Scientist: The target is a probable thioredoxin from Methanothermobacter thermautotrophicus: VVNIEVFTSPTCPYCPMAIEVVDEAKKEFGDKIDVEKIDIMVDREKAIEYGLMAVPAIAINGVVRFVGAPSREELFEAINDEME

The starting minibinder is: SNPREAAMNFYMALKEAEPSEEELERIAREAVRKQRRAAEIFVEVLEEEGIDDEIYRIAKRVLEEQ

A model of the two together, with the target as the first chain:
């Protein structure tokens, strides 16, 4: 199972785009991925743990792979790389 | 994907959260340790915008110390 964590904030204008792409990934990969959506204003300790200085951001298996909202193609490629 | 816009979004979130000086130092130290390039971009963006507040000064100081 590939773990996906998407970090957002309530006022972030591009965070909905990151959530949308991650939701698309969940539809495509189903039970092969586990998605957690993290509001950095609620769980700031997790953001600190990852050393974040940007939102949106996406971590895959505990490693921040994207800063900003990736394209569907970029995210899916990164997920596939983790499965190989 | 726009890392510079993402950095500004994070700054705006920090401003709204009003973290303590201690918390800002923790955030900056972990970012420099784990995501140094992202921390550099954050400081650079704030400098370009002319921001010279506590958030900027702490981030800049920590970046230069490590």

Colleague: All structures and binding effects here are computed predictions, not laboratory measurements.

Scientist: Binder Ser1 and Pro3 both graze target Val67. Should I expect phenylalanine in place of Ser1 and isoleucine in place of Pro3 to boost binding?

Colleague: No, expect little change. Both rest against Val67, and Phe1 against target Gly68, but covering this edge apparently adds little. The starting design remains our reference.

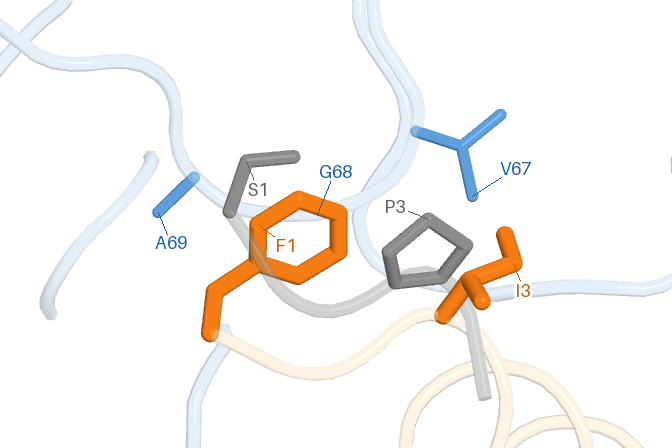
Binder Ser1 to phenylalanine and Pro3 to isoleucine beside Val67, Gly68 and Ala69, with old side chains gray, new ones orange and target residues blue. Each close-up shows one of several predicted models, with close polar atoms joined by dashes; some don't hold up in repeat predictions, and the text doesn't count them.

Scientist: Binder Phe42, in helix 3, contacts target Met53. Claim: leucine in its place binds better. Agree or disagree?

Colleague: Disagree; it's predicted to be about equal. Leucine keeps that contact, so an aromatic ring seems unnecessary.

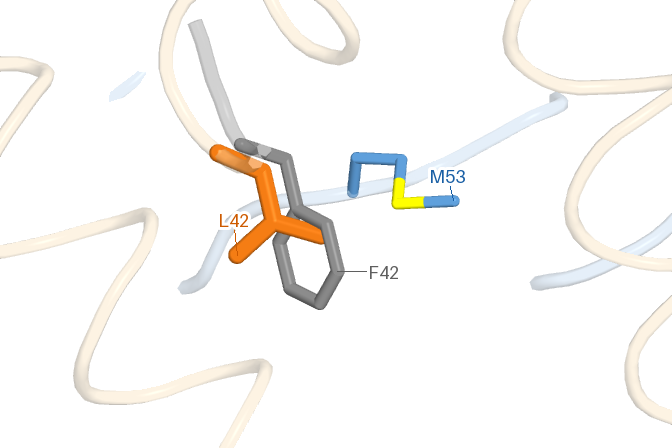
Leucine in place of binder Phe42, beside target Met53.

Scientist: Binder Arg26, in helix 2, forms a salt bridge with target Glu45. Does glutamate in its place sacrifice binding strength?

Colleague: Yes, predicted strength drops. Glu26 lies against target Ile48, but the bridge is gone, and like charges probably repel.

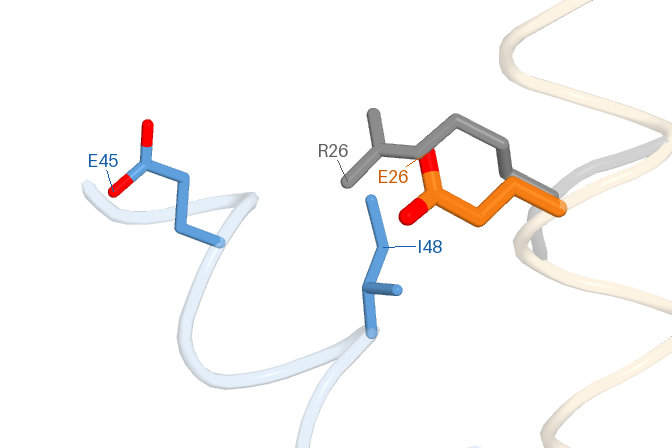
Glutamate in place of binder Arg26, near target Glu45 and Ile48.

Scientist: Binder Asn9 and Lys34 hydrogen-bond to the target backbone at Val55 and Glu49, respectively. Should I expect a boost from aspartate in place of Asn9 and tyrosine in place of Lys34?

Colleague: No, expect a steep decline. This mutant can't be placed reliably on the target. Losing those bonds could matter, but neither swap is isolated.

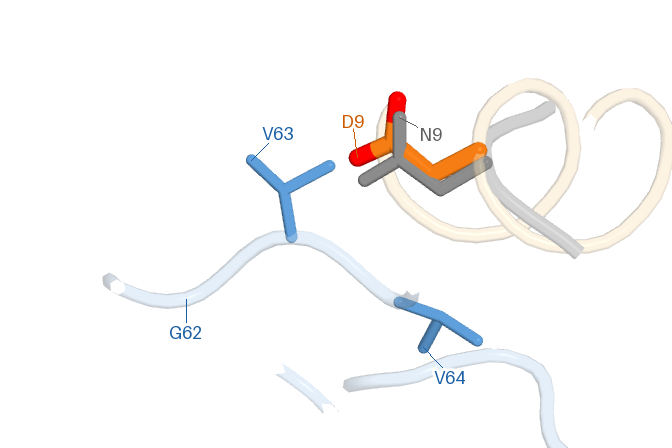
Aspartate in place of binder Asn9, with the old binder overlaid on the new pose and target Gly62, Val63 and Val64 drawn.

Scientist: Binder Ala28 has no steady contact, while Ala31 touches target Met53. Claim: valine in place of Ala28, glycine in place of Ala31 and arginine in place of the backbone-binding Lys34 beat the reference.

Colleague: Agree, predicted binding improves, making this the reference. Arg34 keeps the hydrogen bond and lies along target Glu49 and Tyr50, while Val28 and Gly31 skim Met53. The helix may fit better, though no single swap can take credit.

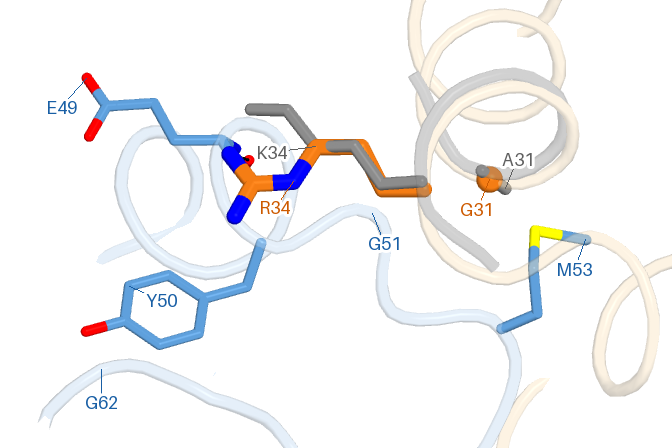
Binder Lys34 to arginine and Ala31 to glycine, near target Glu49, Tyr50, Gly51 and Met53.

Scientist: Binder Ile51 sits in a loop without lasting target contact. Does valine in its place sacrifice strength?

Colleague: No, modelled strength is preserved, probably because valine also stays off the interface. The reference stands.

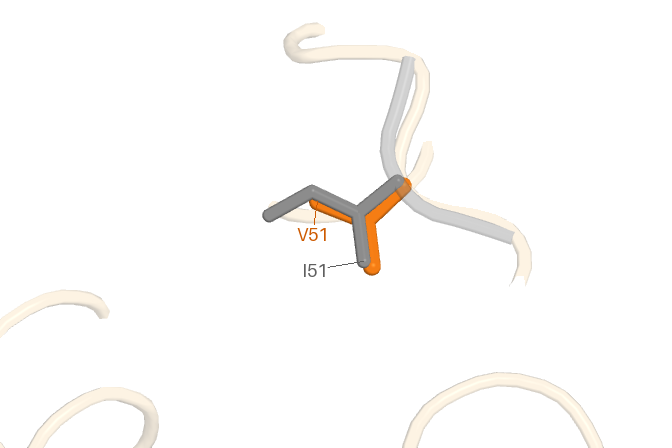
Valine in place of binder Ile51, with no target residue nearby.

Scientist: Binder Ala6 shares a backbone hydrogen bond with target Val55; Phe10 nestles among target Ile40, Leu52, Met53 and Ala54; Arg34 holds target Glu49. Should I expect a boost from valine, methionine and tyrosine in their respective places?

Colleague: No, expect a large decline. Met10 keeps those neighbours, but Val6 loses the backbone bond and Tyr34 has no stable contact. The missing hydrogen bonds may explain it.

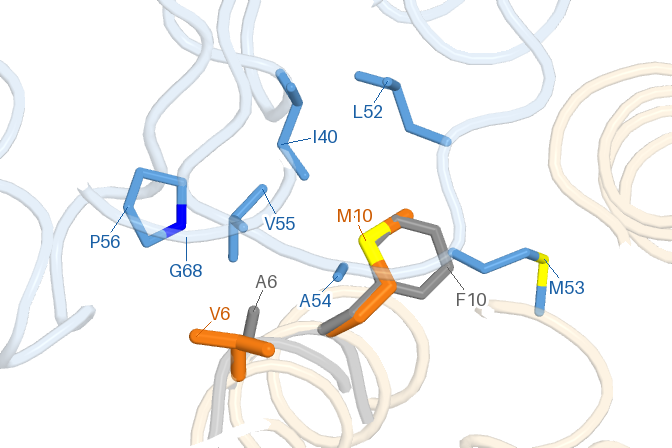
Binder Phe10 to methionine and Ala6 to valine, near target Ile40, Leu52, Met53, Ala54 and Val55.

Scientist: Claim: tryptophan in place of binder Phe42, against target Met53, makes a better binder.

Colleague: Disagree; it's predicted to bind far worse. Trp42 still touches Met53, but binder Gln35 leaves target Gly51, and binder Ser1 gains contacts around target Val67. Since leucine is tolerated, excess bulk may be shifting the binder.

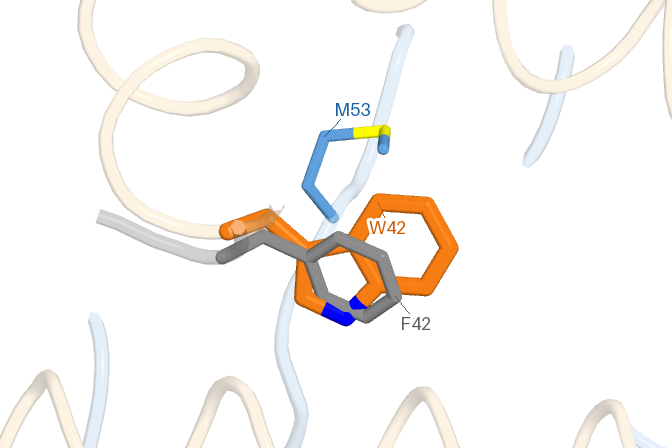
Tryptophan in place of binder Phe42, beside target Met53.

Scientist: Binder Pro19 grazes target Arg44, and Arg34 lies along target Glu49 and Tyr50. Does tyrosine in place of Pro19, with histidine in place of Arg34, sacrifice strength?

Colleague: No, predicted strength holds, and the reference stays. Tyr19 leans on Arg44 and hydrogen-bonds to target Ile40's backbone, while binder His34 and Asn9 lack the earlier bonds to the target backbone. Gains and losses may cancel.

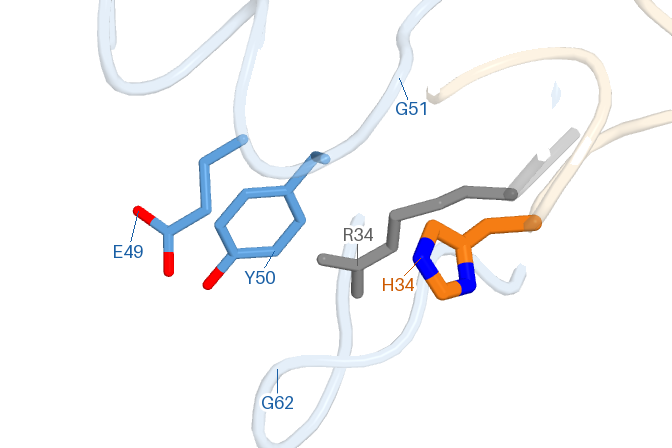
Histidine in place of binder Arg34, near target Glu49 and Tyr50.

Scientist: Binder Ser1 now touches target Tyr14, and Asn2 has no steady partner. Should I expect a boost from lysine in place of Ser1 and isoleucine in place of Asn2?

Colleague: No, expect a decline. Lys1 forms a salt bridge with target Glu74 and Ile2 meets target Val67, so the new contacts don't explain it.

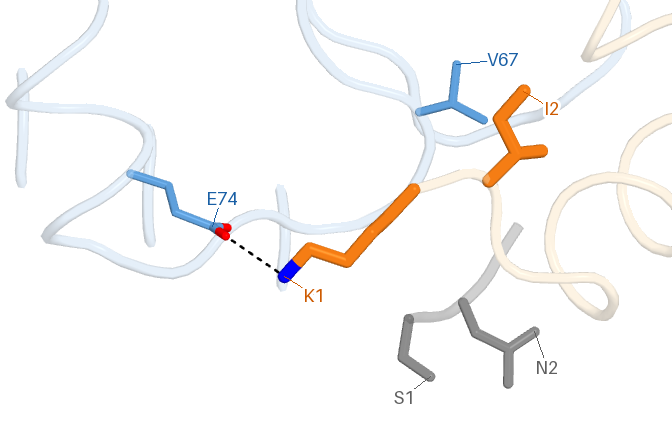
Binder Ser1 to lysine and Asn2 to isoleucine near target Val67 and Glu74, with the old binder overlaid on the new pose.

Scientist: Binder Glu5, Ala6 and Arg26 contact target Tyr14, Ala54 and Glu45, respectively. Claim: valine, phenylalanine and valine in their places beat the reference.

Colleague: Disagree; computed binding is worse. Val5 still meets Tyr14, and Phe6 keeps its backbone bond while reaching target Tyr14, Val67 and Gly68. Val26 loses the salt bridge, which may outweigh that added packing.

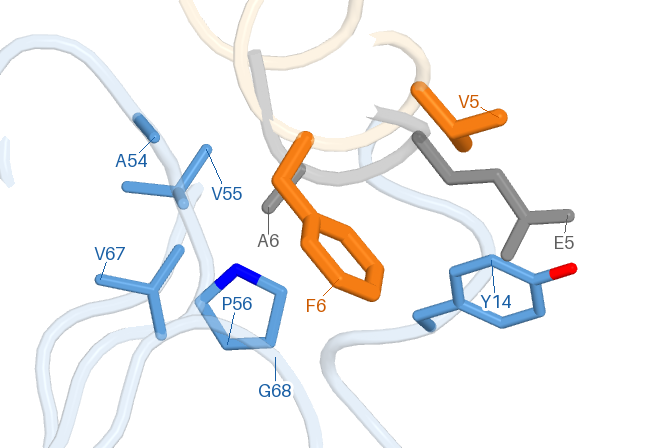
Binder Ala6 to phenylalanine and Glu5 to valine, near target Tyr14, Val55, Val67 and Gly68.

Scientist: Does restoring lysine in place of binder Arg34, against target Glu49 and Tyr50, sacrifice strength?

Colleague: No, predicted strength is preserved. Lysine keeps the backbone bond and the Tyr50 contact. The reference retains arginine, but its earlier gain probably owes more to binder Val28, Gly31 or both.

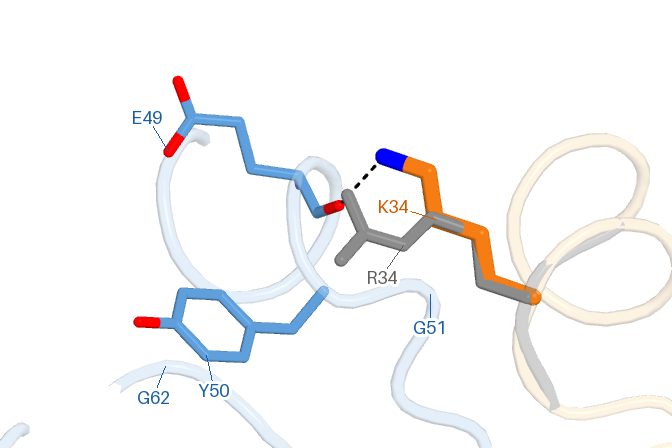
Lysine in place of binder Arg34, near target Glu49 and Tyr50.

Scientist: Binder Pro3 brushes target Val67, and Met8 has no regular contact. Should I expect a boost from glutamate in place of Pro3 and arginine in place of Met8?

Colleague: Yes, a boost is predicted, and this mutant becomes the reference. The contacts are essentially unchanged and offer no explanation. Charged side chains may simply suit these positions on helix 1.

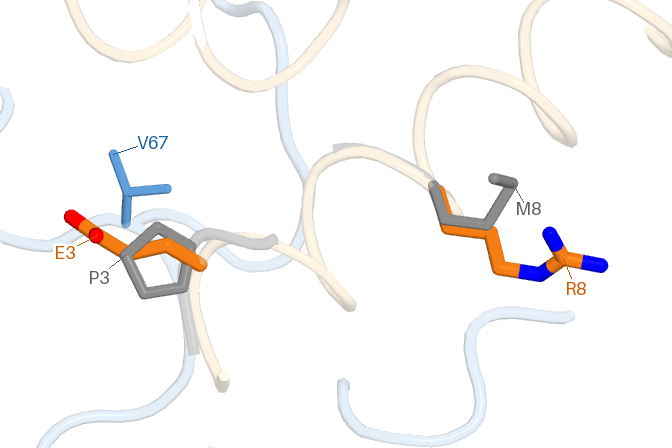
Binder Pro3 to glutamate and Met8 to arginine, with target Val67.

Scientist: Binder Phe10 covers the patch around target Leu52, while Ala7 grazes target Met53 and Ala13 grazes target Ile40. Claim: leucine in place of both alanines, with valine in place of Phe10, binds better.

Colleague: Disagree; predicted binding is far worse, with no trustworthy pose. Valine may underfill the patch, or the leucines may crowd it.

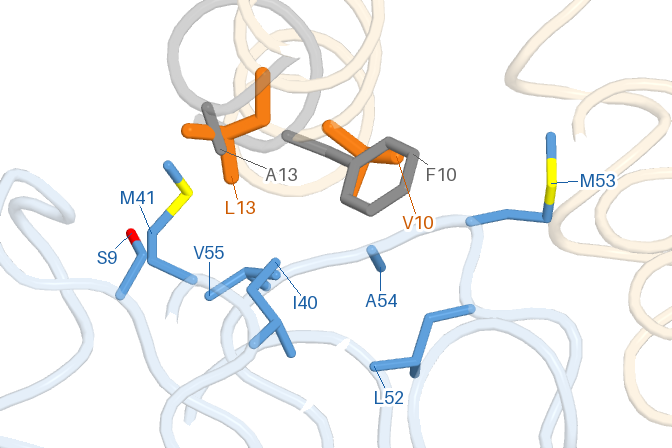
Binder Phe10 to valine and Ala13 to leucine, with target Ile40, Met41, Leu52 and Met53.

Scientist: Binder Asn9 bonds to target Val55, Arg26 pairs with target Glu45, and Gly31 skims target Gly51 and Met53. Do glutamate, alanine and methionine in their respective places sacrifice strength?

Colleague: Yes, a large loss is predicted, and the binder's placement is uncertain. Alanine cannot form the salt bridge, and methionine may not fit where glycine sits.

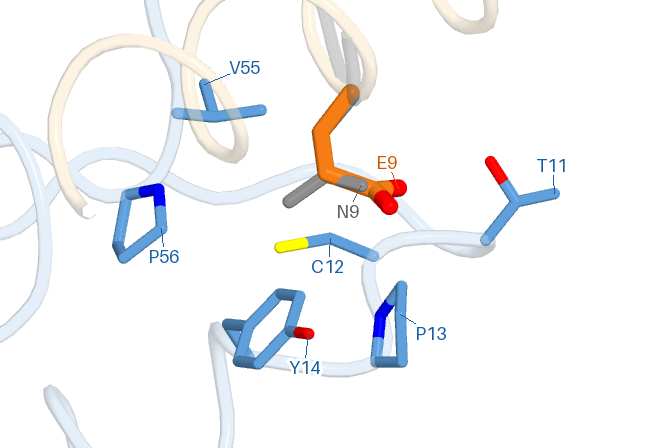
Glutamate in place of binder Asn9, with target Cys12, Pro13, Tyr14 and Val55.

Scientist: Binder Glu16 brushes target Met41, and Ala17 rests on it. Should I expect a boost from leucine and phenylalanine in their respective places, plus asparagine in place of the salt-bridging Arg26?

Colleague: No, expect a decline. Leu16 stays marginal and Phe17 adds contact with target Arg44, but the bridge to target Glu45 disappears again, a plausible cause.

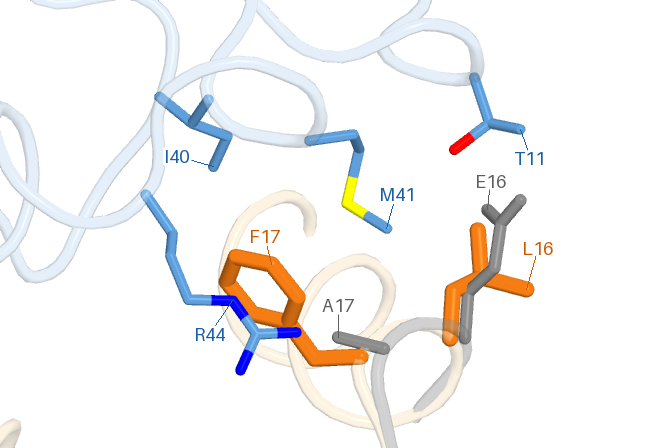
Binder Ala17 to phenylalanine and Glu16 to leucine, near target Thr11, Met41 and Arg44.

Scientist: Binder Asn9 touches target Cys12 and Pro13 and bonds to target Val55's backbone. Claim: glutamate in its place, alone, beats the reference.

Colleague: Agree, it's predicted to bind better and becomes the reference. Glu9 gives up Val55 but lies along target Cys12, Pro13 and Tyr14, perhaps helped by its longer reach. That suggests the earlier loss with this swap comes from binder Ala26, Met31 or both.

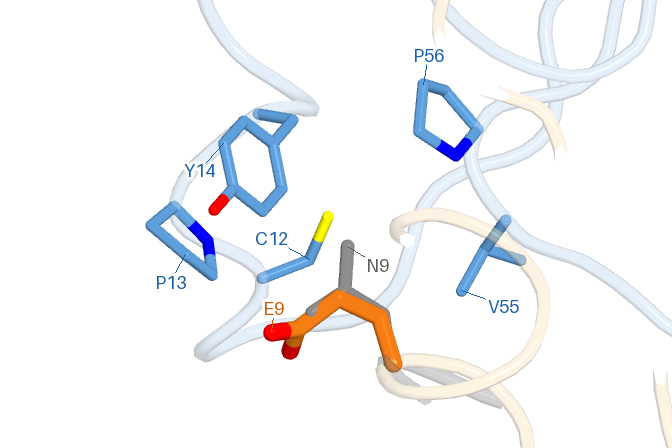
Glutamate in place of binder Asn9, beside target Cys12, Pro13, Tyr14 and Val55.

Scientist: Which design is best overall?

Colleague: That mutant, carrying Glu3, Arg8, Glu9, Val28, Gly31 and Arg34, is predicted to bind far better than the start, with a confidently modelled interface: SNEREAAREFYMALKEAEPSEEELERIVREGVRRQRRAAEIFVEVLEEEGIDDEIYRIAKRVLEEQ

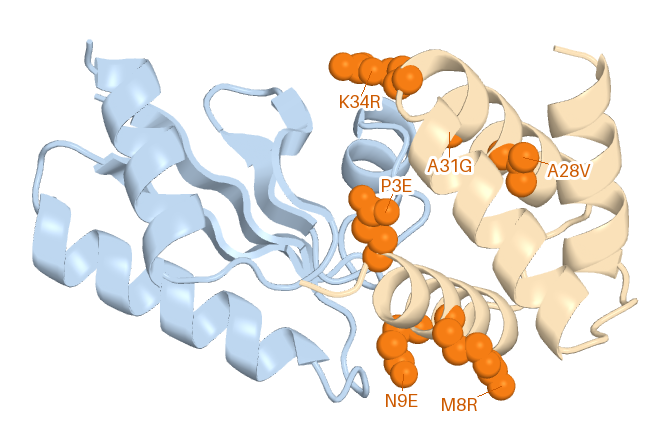
The final complex, with the target pale blue, the binder pale orange and side chains changed from the start as orange spheres.

Scientist: What does this target want from a binder?

Colleague: On helix 1, the predictions favor a large hydrophobic residue like Phe10 against target Ile40 and Leu52 through Val55, Ala6 with its backbone bonded to target Val55, and Glu9 beside target Cys12 through Tyr14.

On helix 2, they favor Arg26 pairing with target Glu45, Ile27 against target Ile48, a tiny residue at 31, and arginine or lysine at 34 reaching target Glu49's backbone. On helix 3, phenylalanine or leucine at 42 suits target Met53.

They disfavor tryptophan at binder position 42, and every mutant lacking Arg26 fares worse. Valine at 6, smaller residues at 10 and tyrosine at 34 also look risky, though these appear only alongside other swaps. Extra hydrophobic contact around target Val67 brings no predicted gain in these mutants.